# Designing a minibinder against 2-hydroxychromene-2-carboxylate isomerase

Our target was 2-hydroxychromene-2-carboxylate isomerase from Bacillaceae.

Target sequence: MTVKIQVFSDFVCPFCFIGEEPLRQAVEGKDVEVEFMPFELRPYPMEGMSPNSDYIQQAYKQSVQPLAQRFGVQMELPMDLDPVPHTHLAHQGYQFAKEHGVGQAYVDAVFKAYWQEGQNIGDVTVLTGIVRELGLNEAAFQDAITGGTYVQDHKEALNLAKNAEVQAVPTFIIGNQKLQGLHSKESIEQVIEDEANGGMFEGASCGPEGC

Starting minibinder: SLENLSDEELFEKAKEIIQFGFMPGPLGKGIVAALQEQLFKKMSNELIIKTLDYLLEQLDKKIKSGWSKELIEEAKEEVRELKEEYEEKLKEEQ

Folding the sequences together gives this model.
Amino acid sequence: MTVKIQVFSDFVCPFCFIGEEPLRQAVEGKDVEVEFMPFELRPYPMEGMSPNSDYIQQAYKQSVQPLAQRFGVQMELPMDLDPVPHTHLAHQGYQFAKEHGVGQAYVDAVFKAYWQEGQNIGDVTVLTGIVRELGLNEAAFQDAITGGTYVQDHKEALNLAKNAEVQAVPTFIIGNQKLQGLHSKESIEQVIEDEANGGMFEGASCGPEGC
Amino acid sequence: SLENLSDEELFEKAKEIIQFGFMPGPLGKGIVAALQEQLFKKMSNELIIKTLDYLLEQLDKKIKSGWSKELIEEAKEEVRELKEEYEEKLKEEQ
């Protein structure tokens, strides 16, 4: 049975980027479908945080960097992008890329552009460059983003996160199970296996108020 | 500005830092670092201990809501170690 995974994620979330690696490893060679689900940590037009703030610097040094090392992820906080870019246009670009069959390749490229190349992913020119490298039509992309073609699709995608009660990112919905935050490859693999087996309930005679 | 805040106001600010620190998915050590940088210098050792106990409670709740048990237990141990340091400081004040 194909197991479906929805990954609620934002491009500027460091743990969302780190979490791509254990997820990739856990699904490799398995009958799994992975779908990226947009989330905005600070929804446009909320004022963005400064990467130079004491809070962000301490959280990055004490939590992000050790976990990146633990999970084997190369990354760097873009200090020159102040405030942290809004991601609503990058997420609208995901809608475009998904329509053209390259949704995950686009997600990977945007994460890399921000966390490994220090590019401003809130900038349509940067996003257009990513789309060009994926072999998609640049002018169609620019027209769609600047014309607001995907504004409603993106709003609907954000509502899916609200309806799923996603309160932190990354969040993985694997079949009927919800995993929040970073998880190891082994943790994700176990849930995939459990859901592939249909979560068999051997004690089906348990009362309706649960066991 | 955190100057002239009451203990109750400082504790409410600590709860905000804790709650915000879970949204992007950080684990206890990053939250502790933020508390130390922003609030602990303004708090009594008693209030710091209360704040760390609150953080431990929130970490326990995260296990029940699908966060990694392994990573949460590691974070709890780091918080417990820090709490012991402040418990010793409190004894020295007495």
């Amino acid at each position: 049975m194909t197991v479906k995974i929805q990954v609620f994620s934002d491009f500027v979330c460091p743990f969302c980027f780190i979490g791509e690696e254990p997820l990739r490893q856990a699904v490799e060679g398995k009958d799994v479908e992975v779908e990226f689900m947009p989330f905005e940590l600070r929804p446009y037009p909320m004022e963005g945080m400064s990467p130079n703030s004491d809070y962000i610097q301490q959280a990055y040094k004490q939590s992000v960097q050790p976990l990146a090392q633990r999970f084997g992820v190369q990354m760097e906080l873009p200090m020159d992008l102040d405030p942290v870019p809004h991601t609503h246009l990058a997420h609208q670009g995901y809608q475009f890329a998904k329509e053209h069959g390259v949704g995950q390749a686009y997600v990977d490229a945007v994460f890399k552009a921000y966390w490994q190349e220090g590019q401003n992913i809130g900038d349509v020119t940067v996003l257009t460059g990513i789309v060009r490298e994926l072999g998609l039509n640049e002018a169609a992309f620019q027209d769609a983003i600047t014309g607001g073609t995907y504004v409603q699709d993106h709003k609907e995608a954000l509502n899916l996160a609200k309806n799923a009660e996603v309160q932190a990112v990354p969040t993985f919905i694997i079949g009927n199970q919800k995993l929040q935050g970073l998880h190891s490859k082994e943790s994700i693999e176990q849930v995939i296996e459990d859901e592939a087996n249909g979560g068999m309930f051997e004690g089906a005679s348990c009362g309706p108020e649960g066991c | 500005s955190l100057e002239n805040l009451s203990d109750e106001e400082l504790f409410e600010k600590a709860k905000e830092i804790i709650q915000f620190g879970f949204m992007p998915g950080p684990l206890g050590k990053g939250i502790v670092a933020a508390l130390q940088e922003q609030l602990f210098k303004k708090m009594s050792n008693e209030l710091i201990i209360k704040t760390l106990d609150y953080l431990l409670e929130q970490l326990d709740k995260k296990i029940k809501s699908g966060w990694s048990k392994e990573l949460i237990e590691e974070a709890k141990e780091e918080v417990r170690e820090l709490k012991e340091e402040y418990e010793e400081k409190l004894k020295e004040e007495q």

Every structure and binding effect described here was predicted by a model, and none was measured in an experiment.

## 1. E37S and E70Y

The first candidate combined E37S with E70Y, and the result was a large predicted loss. In the parent, meaning the best design so far, binder E37 in helix 2 sat near the like-charged target D54, while binder E70 in helix 4 formed a salt bridge with target R70. Losing that attraction may have outweighed any relief from repulsion, although the candidate could not be reliably placed on the target.

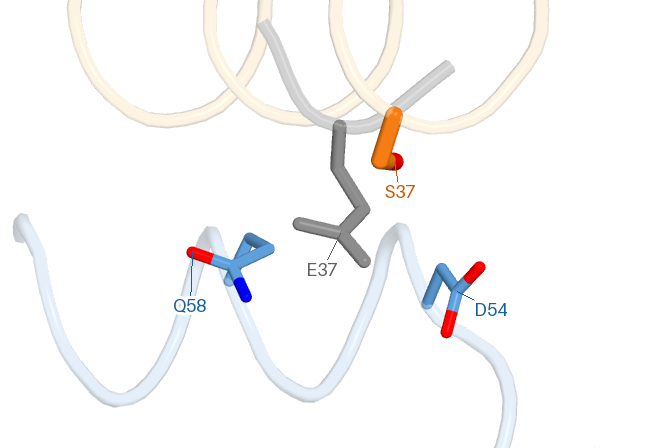
E37S near target D54 and Q58, with the old side chain in gray, the new one in orange and target residues in blue. The close-ups each come from a single predicted structure, whose polar contacts are dashed; only those that persist from model to model count as bonds in the text.

## 2. S68F and E70F

With S68F and E70F, predicted binding was sharply reduced. Binder S68, in a loop, had rested against target H183 and shared a backbone hydrogen bond with it. The new pose was uncertain, but phenylalanine might have crowded that spot, and at binder position 70 it could not supply a salt bridge.

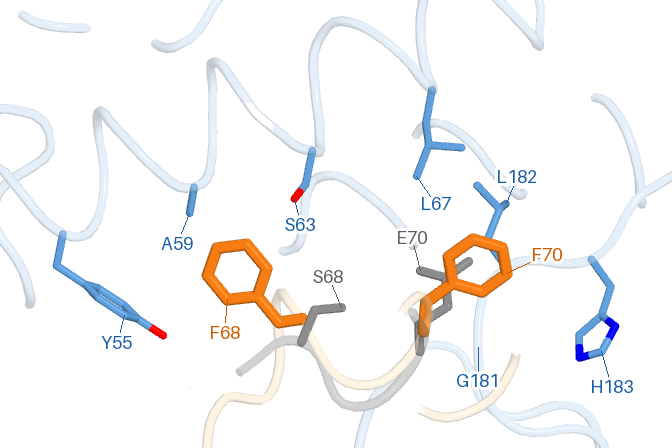
S68F and E70F, with the old binder overlaid on the new pose and target Y55, L67, L182 and H183 among the residues drawn.

## 3. A33E and W67Y

Next came A33E with W67Y, which was inferior by the score. Binder A33 in helix 2 had touched target Q58, and the binder's loop residue W67 had spread across target A168, Q180 and G181. Tyrosine's smaller ring may have covered that patch less well, but there was no dependable pose to check.

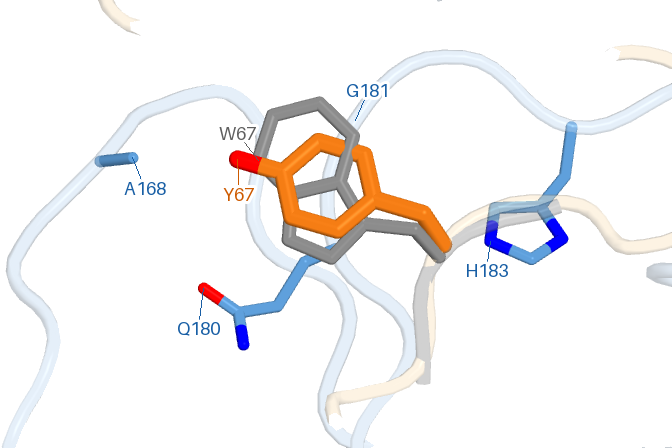
W67Y beside target A168, Q180, G181 and H183.

## 4. M23W and A33E

Pairing M23W with A33E was predicted to be severely damaging. Binder M23 in helix 1 had leaned on target L41 and made a hydrogen bond between its backbone and that of target V169. Both replacements added bulk at the interface, and with the binding geometry unresolved, either could have been responsible.

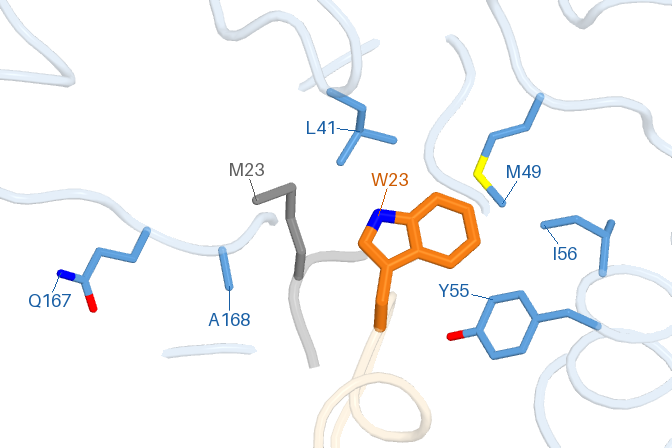
M23W amid target L41, M49, Y55 and Q167.

## 5. K29F and W67Y

K29F together with W67Y gave a predicted loss. Binder K29 in helix 2 had lain against target Q62, a polar neighbor that plausibly suited flexible lysine better than phenylalanine. No trustworthy pose emerged. Notice that W67Y had now lost twice, yet never alone, so its own cost remained unknown.

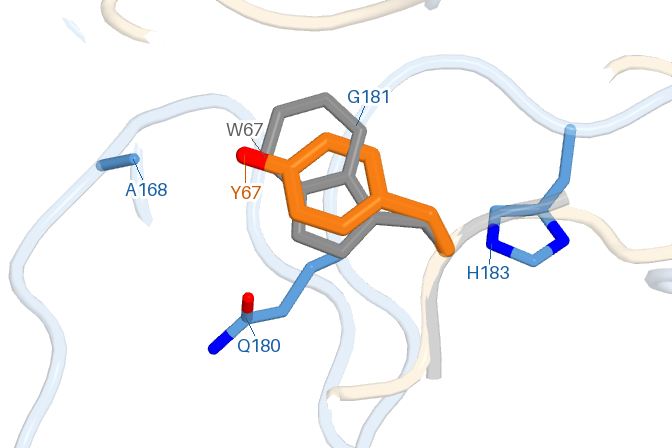
W67Y with target A168, Q180, G181 and H183.

## 6. F20W and W67Q

The candidate carrying F20W and W67Q was far inferior by the score. Binder F20 in helix 1 had met the aromatic target Y55. Tryptophan may have been too large there, or glutamine may have lacked the broad surface of binder W67. The model settled on no clear arrangement.

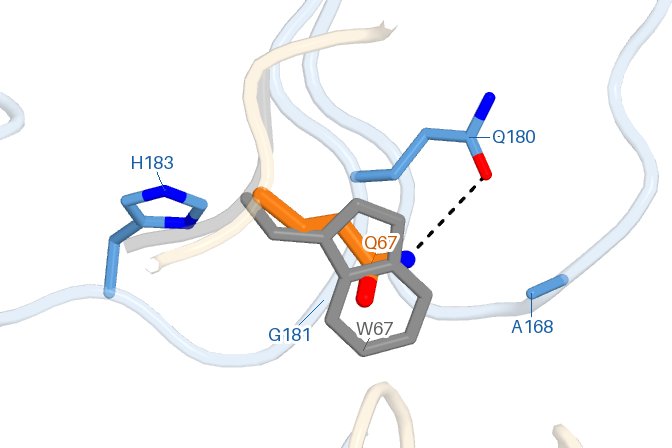
W67Q near target A168, Q180, G181 and H183.

## 7. A33E and S68E

A large predicted loss followed from A33E and S68E. Two small binder residues, formerly against target Q58 and H183 respectively, became longer and negatively charged. Crowding or the cost of burying charge could have explained this, though the pose was too uncertain to tell.

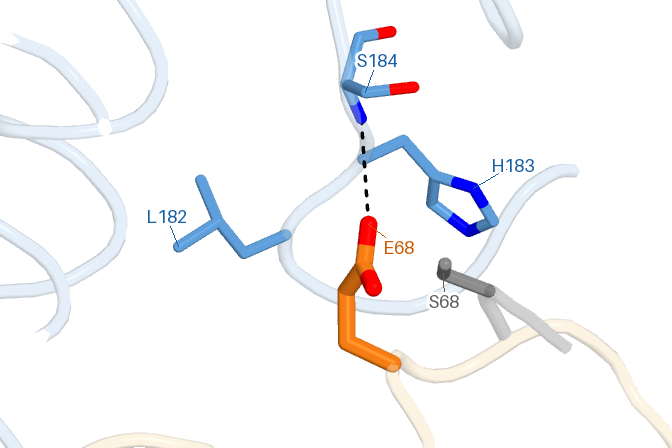
S68E beside target L182, H183 and S184.

## 8. F22R and E74Q

Predicted binding was greatly reduced by F22R with E74Q. Binder F22 in helix 1 had only grazed target A168, whereas binder E74 in helix 4 had made a second salt bridge to target R70. Again there was no reliable pose. Every candidate that removed one of these two acids had fared badly, suggesting that the charge pairing mattered, although each carried another replacement.

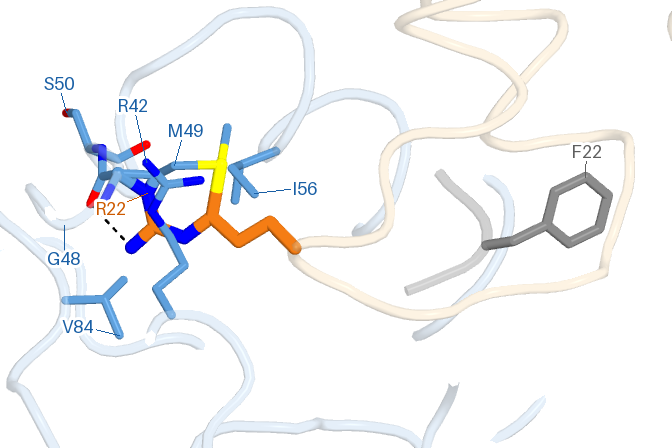
F22R, with the old binder overlaid on the new pose and target R42, M49 and I56 among the residues drawn.

## 9. E37S and Q38E

E37S with Q38E produced a predicted gain, and this candidate became the parent. Binder position 37 gave up its like-charge encounter with target D54, and the serine settled against target Y55. Its helix 2 neighbor, position 38, had no lasting target contact before or after.

Relief of repulsion was therefore the likeliest explanation, though E37S was never tested alone. On that reading, the trouble in the first candidate probably came from E70Y.

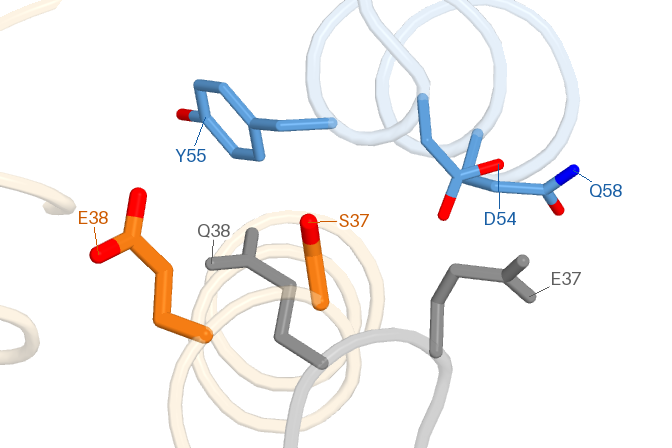
E37S and Q38E with target D54, Y55 and Q58.

## 10. G25L and G30A

On the new parent, G25L and G30A were predicted to be highly damaging. Binder G25, in a loop, had hydrogen-bonded to the backbone of target V169, and binder G30 in helix 2 had brushed target Y55, A59 and S63. The leucine reached target F15, Y55 and A59, and the alanine met A59.

So why did the added packing not help? Binder M23 lost its backbone bond to target V169, and binder S37 lost target Y55. One or both glycines probably allowed a close approach that larger residues obstructed.

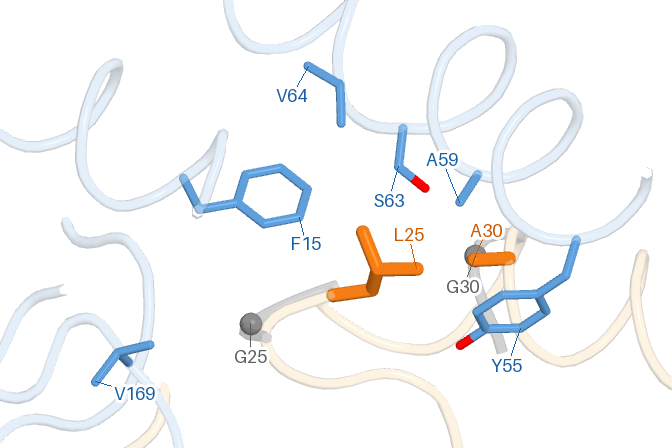
G25L and G30A among target F15, Y55, A59, S63 and V169.

## 11. M23W and P24I

M23W with P24I was inferior to the parent by the score. Binder M23 had contacted target F39, L41 and the V169 backbone; tryptophan kept F39 and reached Q167 but lost the other two. Binder position 24 traded target L41 for Y55.

Elsewhere, binder F20 gained target M49 and Y55, and binder G21 gained a backbone hydrogen bond to Y55, while binder S37 lost that tyrosine. The additions apparently did not repay what was given up at L41 and V169.

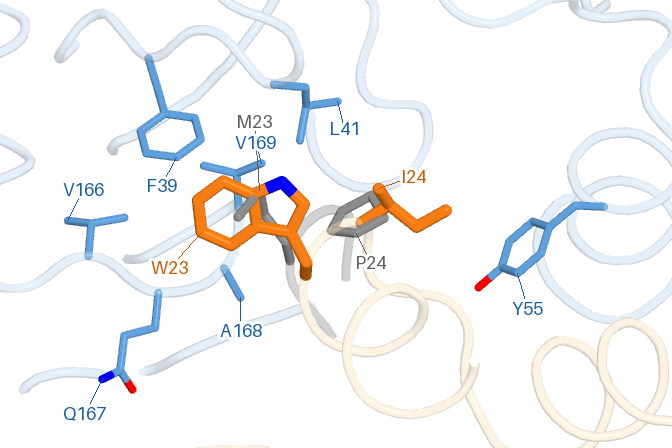
M23W and P24I with target F39, L41, Y55, Q167 and V169.

## 12. L27Q and S37L

L27Q and S37L reduced predicted binding. The binder's loop position 27 exchanged a faint contact with target S63 for faint ones with L67 and L182, and binder position 37 moved from target Y55 to D54.

The whole binder shifted, too. Its F22 picked up target Y55 and I56, but its M23 let go of target F39, L41 and V169. Losing that anchor was a plausible cause, whichever replacement prompted the move.

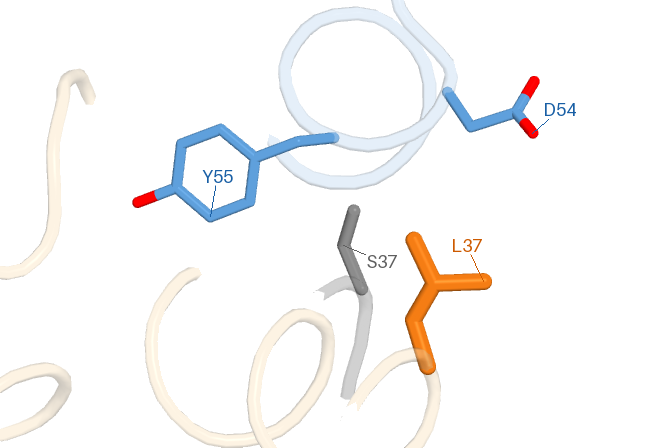
S37L beside target D54 and Y55.

## 13. P24M and S65W

Combining P24M and S65W led to a predicted loss. Binder position 24 still touched target L41, and binder position 65 in helix 3 kept its backbone hydrogen bond to target Q180, with no new packing from the tryptophan. Binder F20, G21 and S37 changed contacts as in candidate 11. These contacts did not clearly explain the loss.

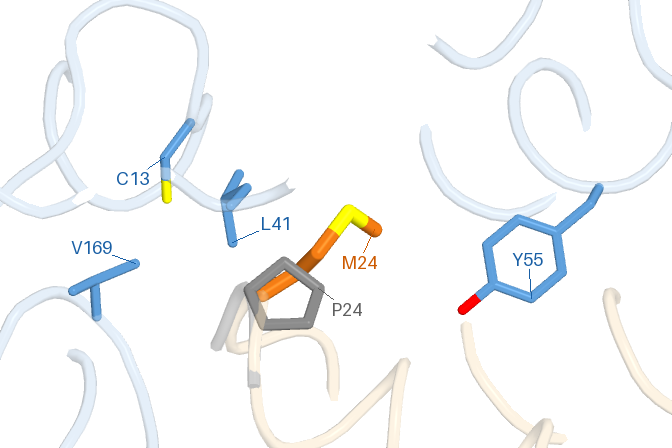
P24M near target C13, L41, Y55 and V169.

## 14. P24M and P26E

P24M with P26E was predicted to be strongly advantageous, and both replacements were carried into a new parent. Binder M24 stayed against target L41. In the adjoining loop, binder E26 kept proline's contact with target F15 and added a hydrogen bond to target S63. Binder F20 also gained target R42 and M49.

Glutamate could offer both a short hydrocarbon stretch for an aromatic ring and a carboxylate for a hydroxyl. The contrast with candidate 13 pointed toward P26E, but S65W might have masked a benefit from methionine there, so the credit belonged to the pair.

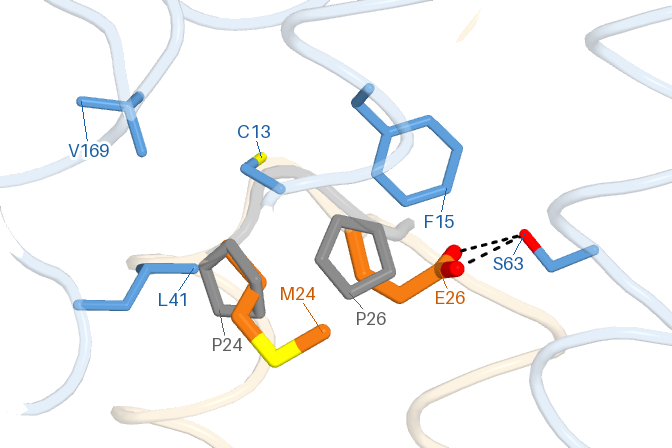
P24M and P26E with target C13, F15, L41, S63 and V169.

## 15. F20L and G30S

F20L with G30S was predicted to be damaging. Leucine at binder position 20 lost target R42 and M49 and found no stable substitute. Binder S30 touched target A59 and hydrogen-bonded to target S63, but binder E26 lost its own bond to S63, and binder M23 lost target F39. The serine may simply have competed for a partner that was already satisfied.

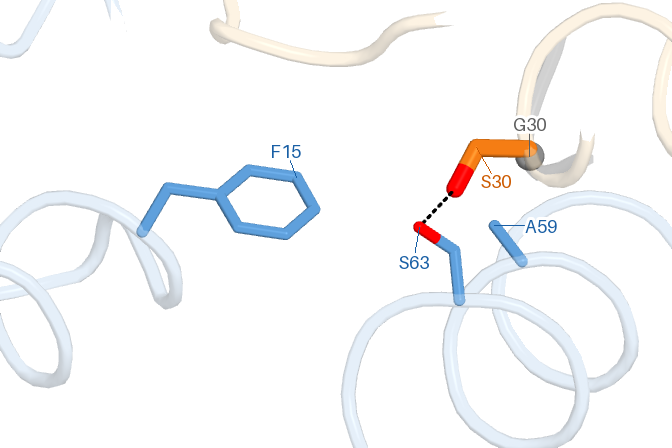
G30S near target F15, A59 and S63.

## 16. G30Y and G66H

G30Y and G66H brought a large predicted loss. Binder G66, in a loop, had made backbone hydrogen bonds with target Q180 and H183, and binder G30 had lain close to a target helix. Rings probably fitted poorly at one or both sites, though the model found no convincing placement.

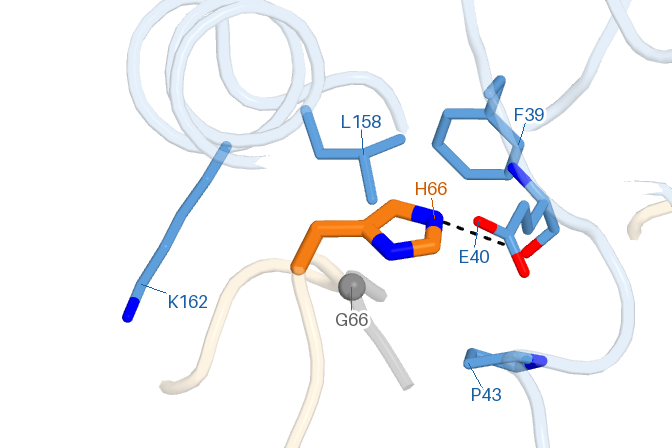
G66H, with the old binder overlaid on the new pose and target F39, E40, P43, L158 and K162 drawn.

## 17. M23I and K69P

With M23I and K69P, predicted binding was essentially unchanged, and the parent was retained. Binder I23 kept target F39 and the backbone bond to V169 but lost L41. Proline at binder position 69, in helix 4, gave up lysine's contact with target E209, and binder F20 lost target R42. Those contacts seemed dispensable here, unless the two replacements had offsetting effects.

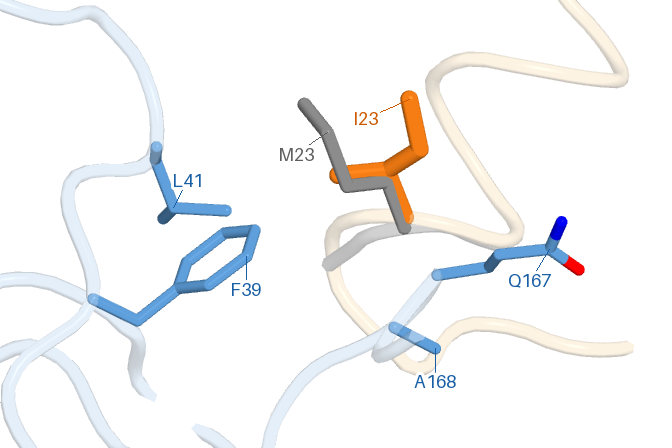
M23I beside target F39, L41, Q167 and A168.

## What this target wanted from a binder

The best design was candidate 14, which carried P24M, P26E, E37S and Q38E. It had a confidently modelled interface and showed a large predicted gain over the start.

Final sequence: SLENLSDEELFEKAKEIIQFGFMMGELGKGIVAALQSELFKKMSNELIIKTLDYLLEQLDKKIKSGWSKELIEEAKEEVRELKEEYEEKLKEEQ

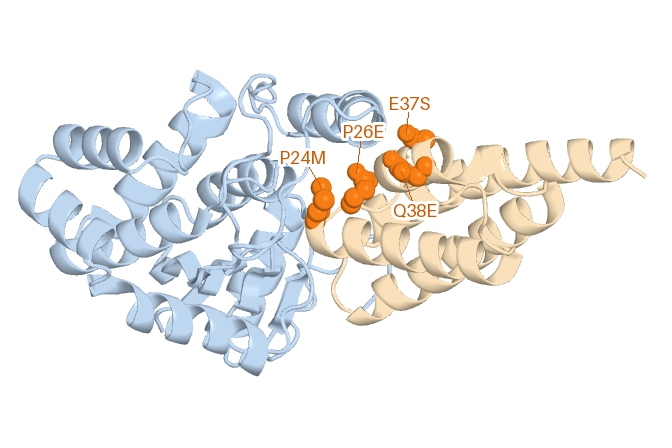
The final complex, with the target in pale blue, the binder in pale orange and side chains that differ from the start as orange spheres.

So what did the predictions favor? First, they favored a close backbone fit, with binder positions 23 and 25 hydrogen-bonded to target V169. Methionine or isoleucine served at 23, against target F39. Nearby, the best design placed phenylalanine at 20 against target R42 and M49, methionine at 24 against target L41, and glutamate at 26 against target F15 and S63.

Second, they favored small residues along binder helix 2: glycine at 30, alanine at 33 and uncharged serine at 37, where an acid had faced target D54. Third, they favored keeping binder S65 through S68, including G66 and the broad W67 ring, against target Q180, G181 and H183, with binder E70 and E74 paired to target R70.

The predictions argued against enlarging the binder's interface glycines, putting tryptophan at 23, adding bulk at 68 or removing either acid facing target R70. Because every candidate changed two residues, these preferences remained inferences. The recurring lesson was that new contacts did not improve predicted binding when the backbone bond between binder position 23 and target V169 was lost.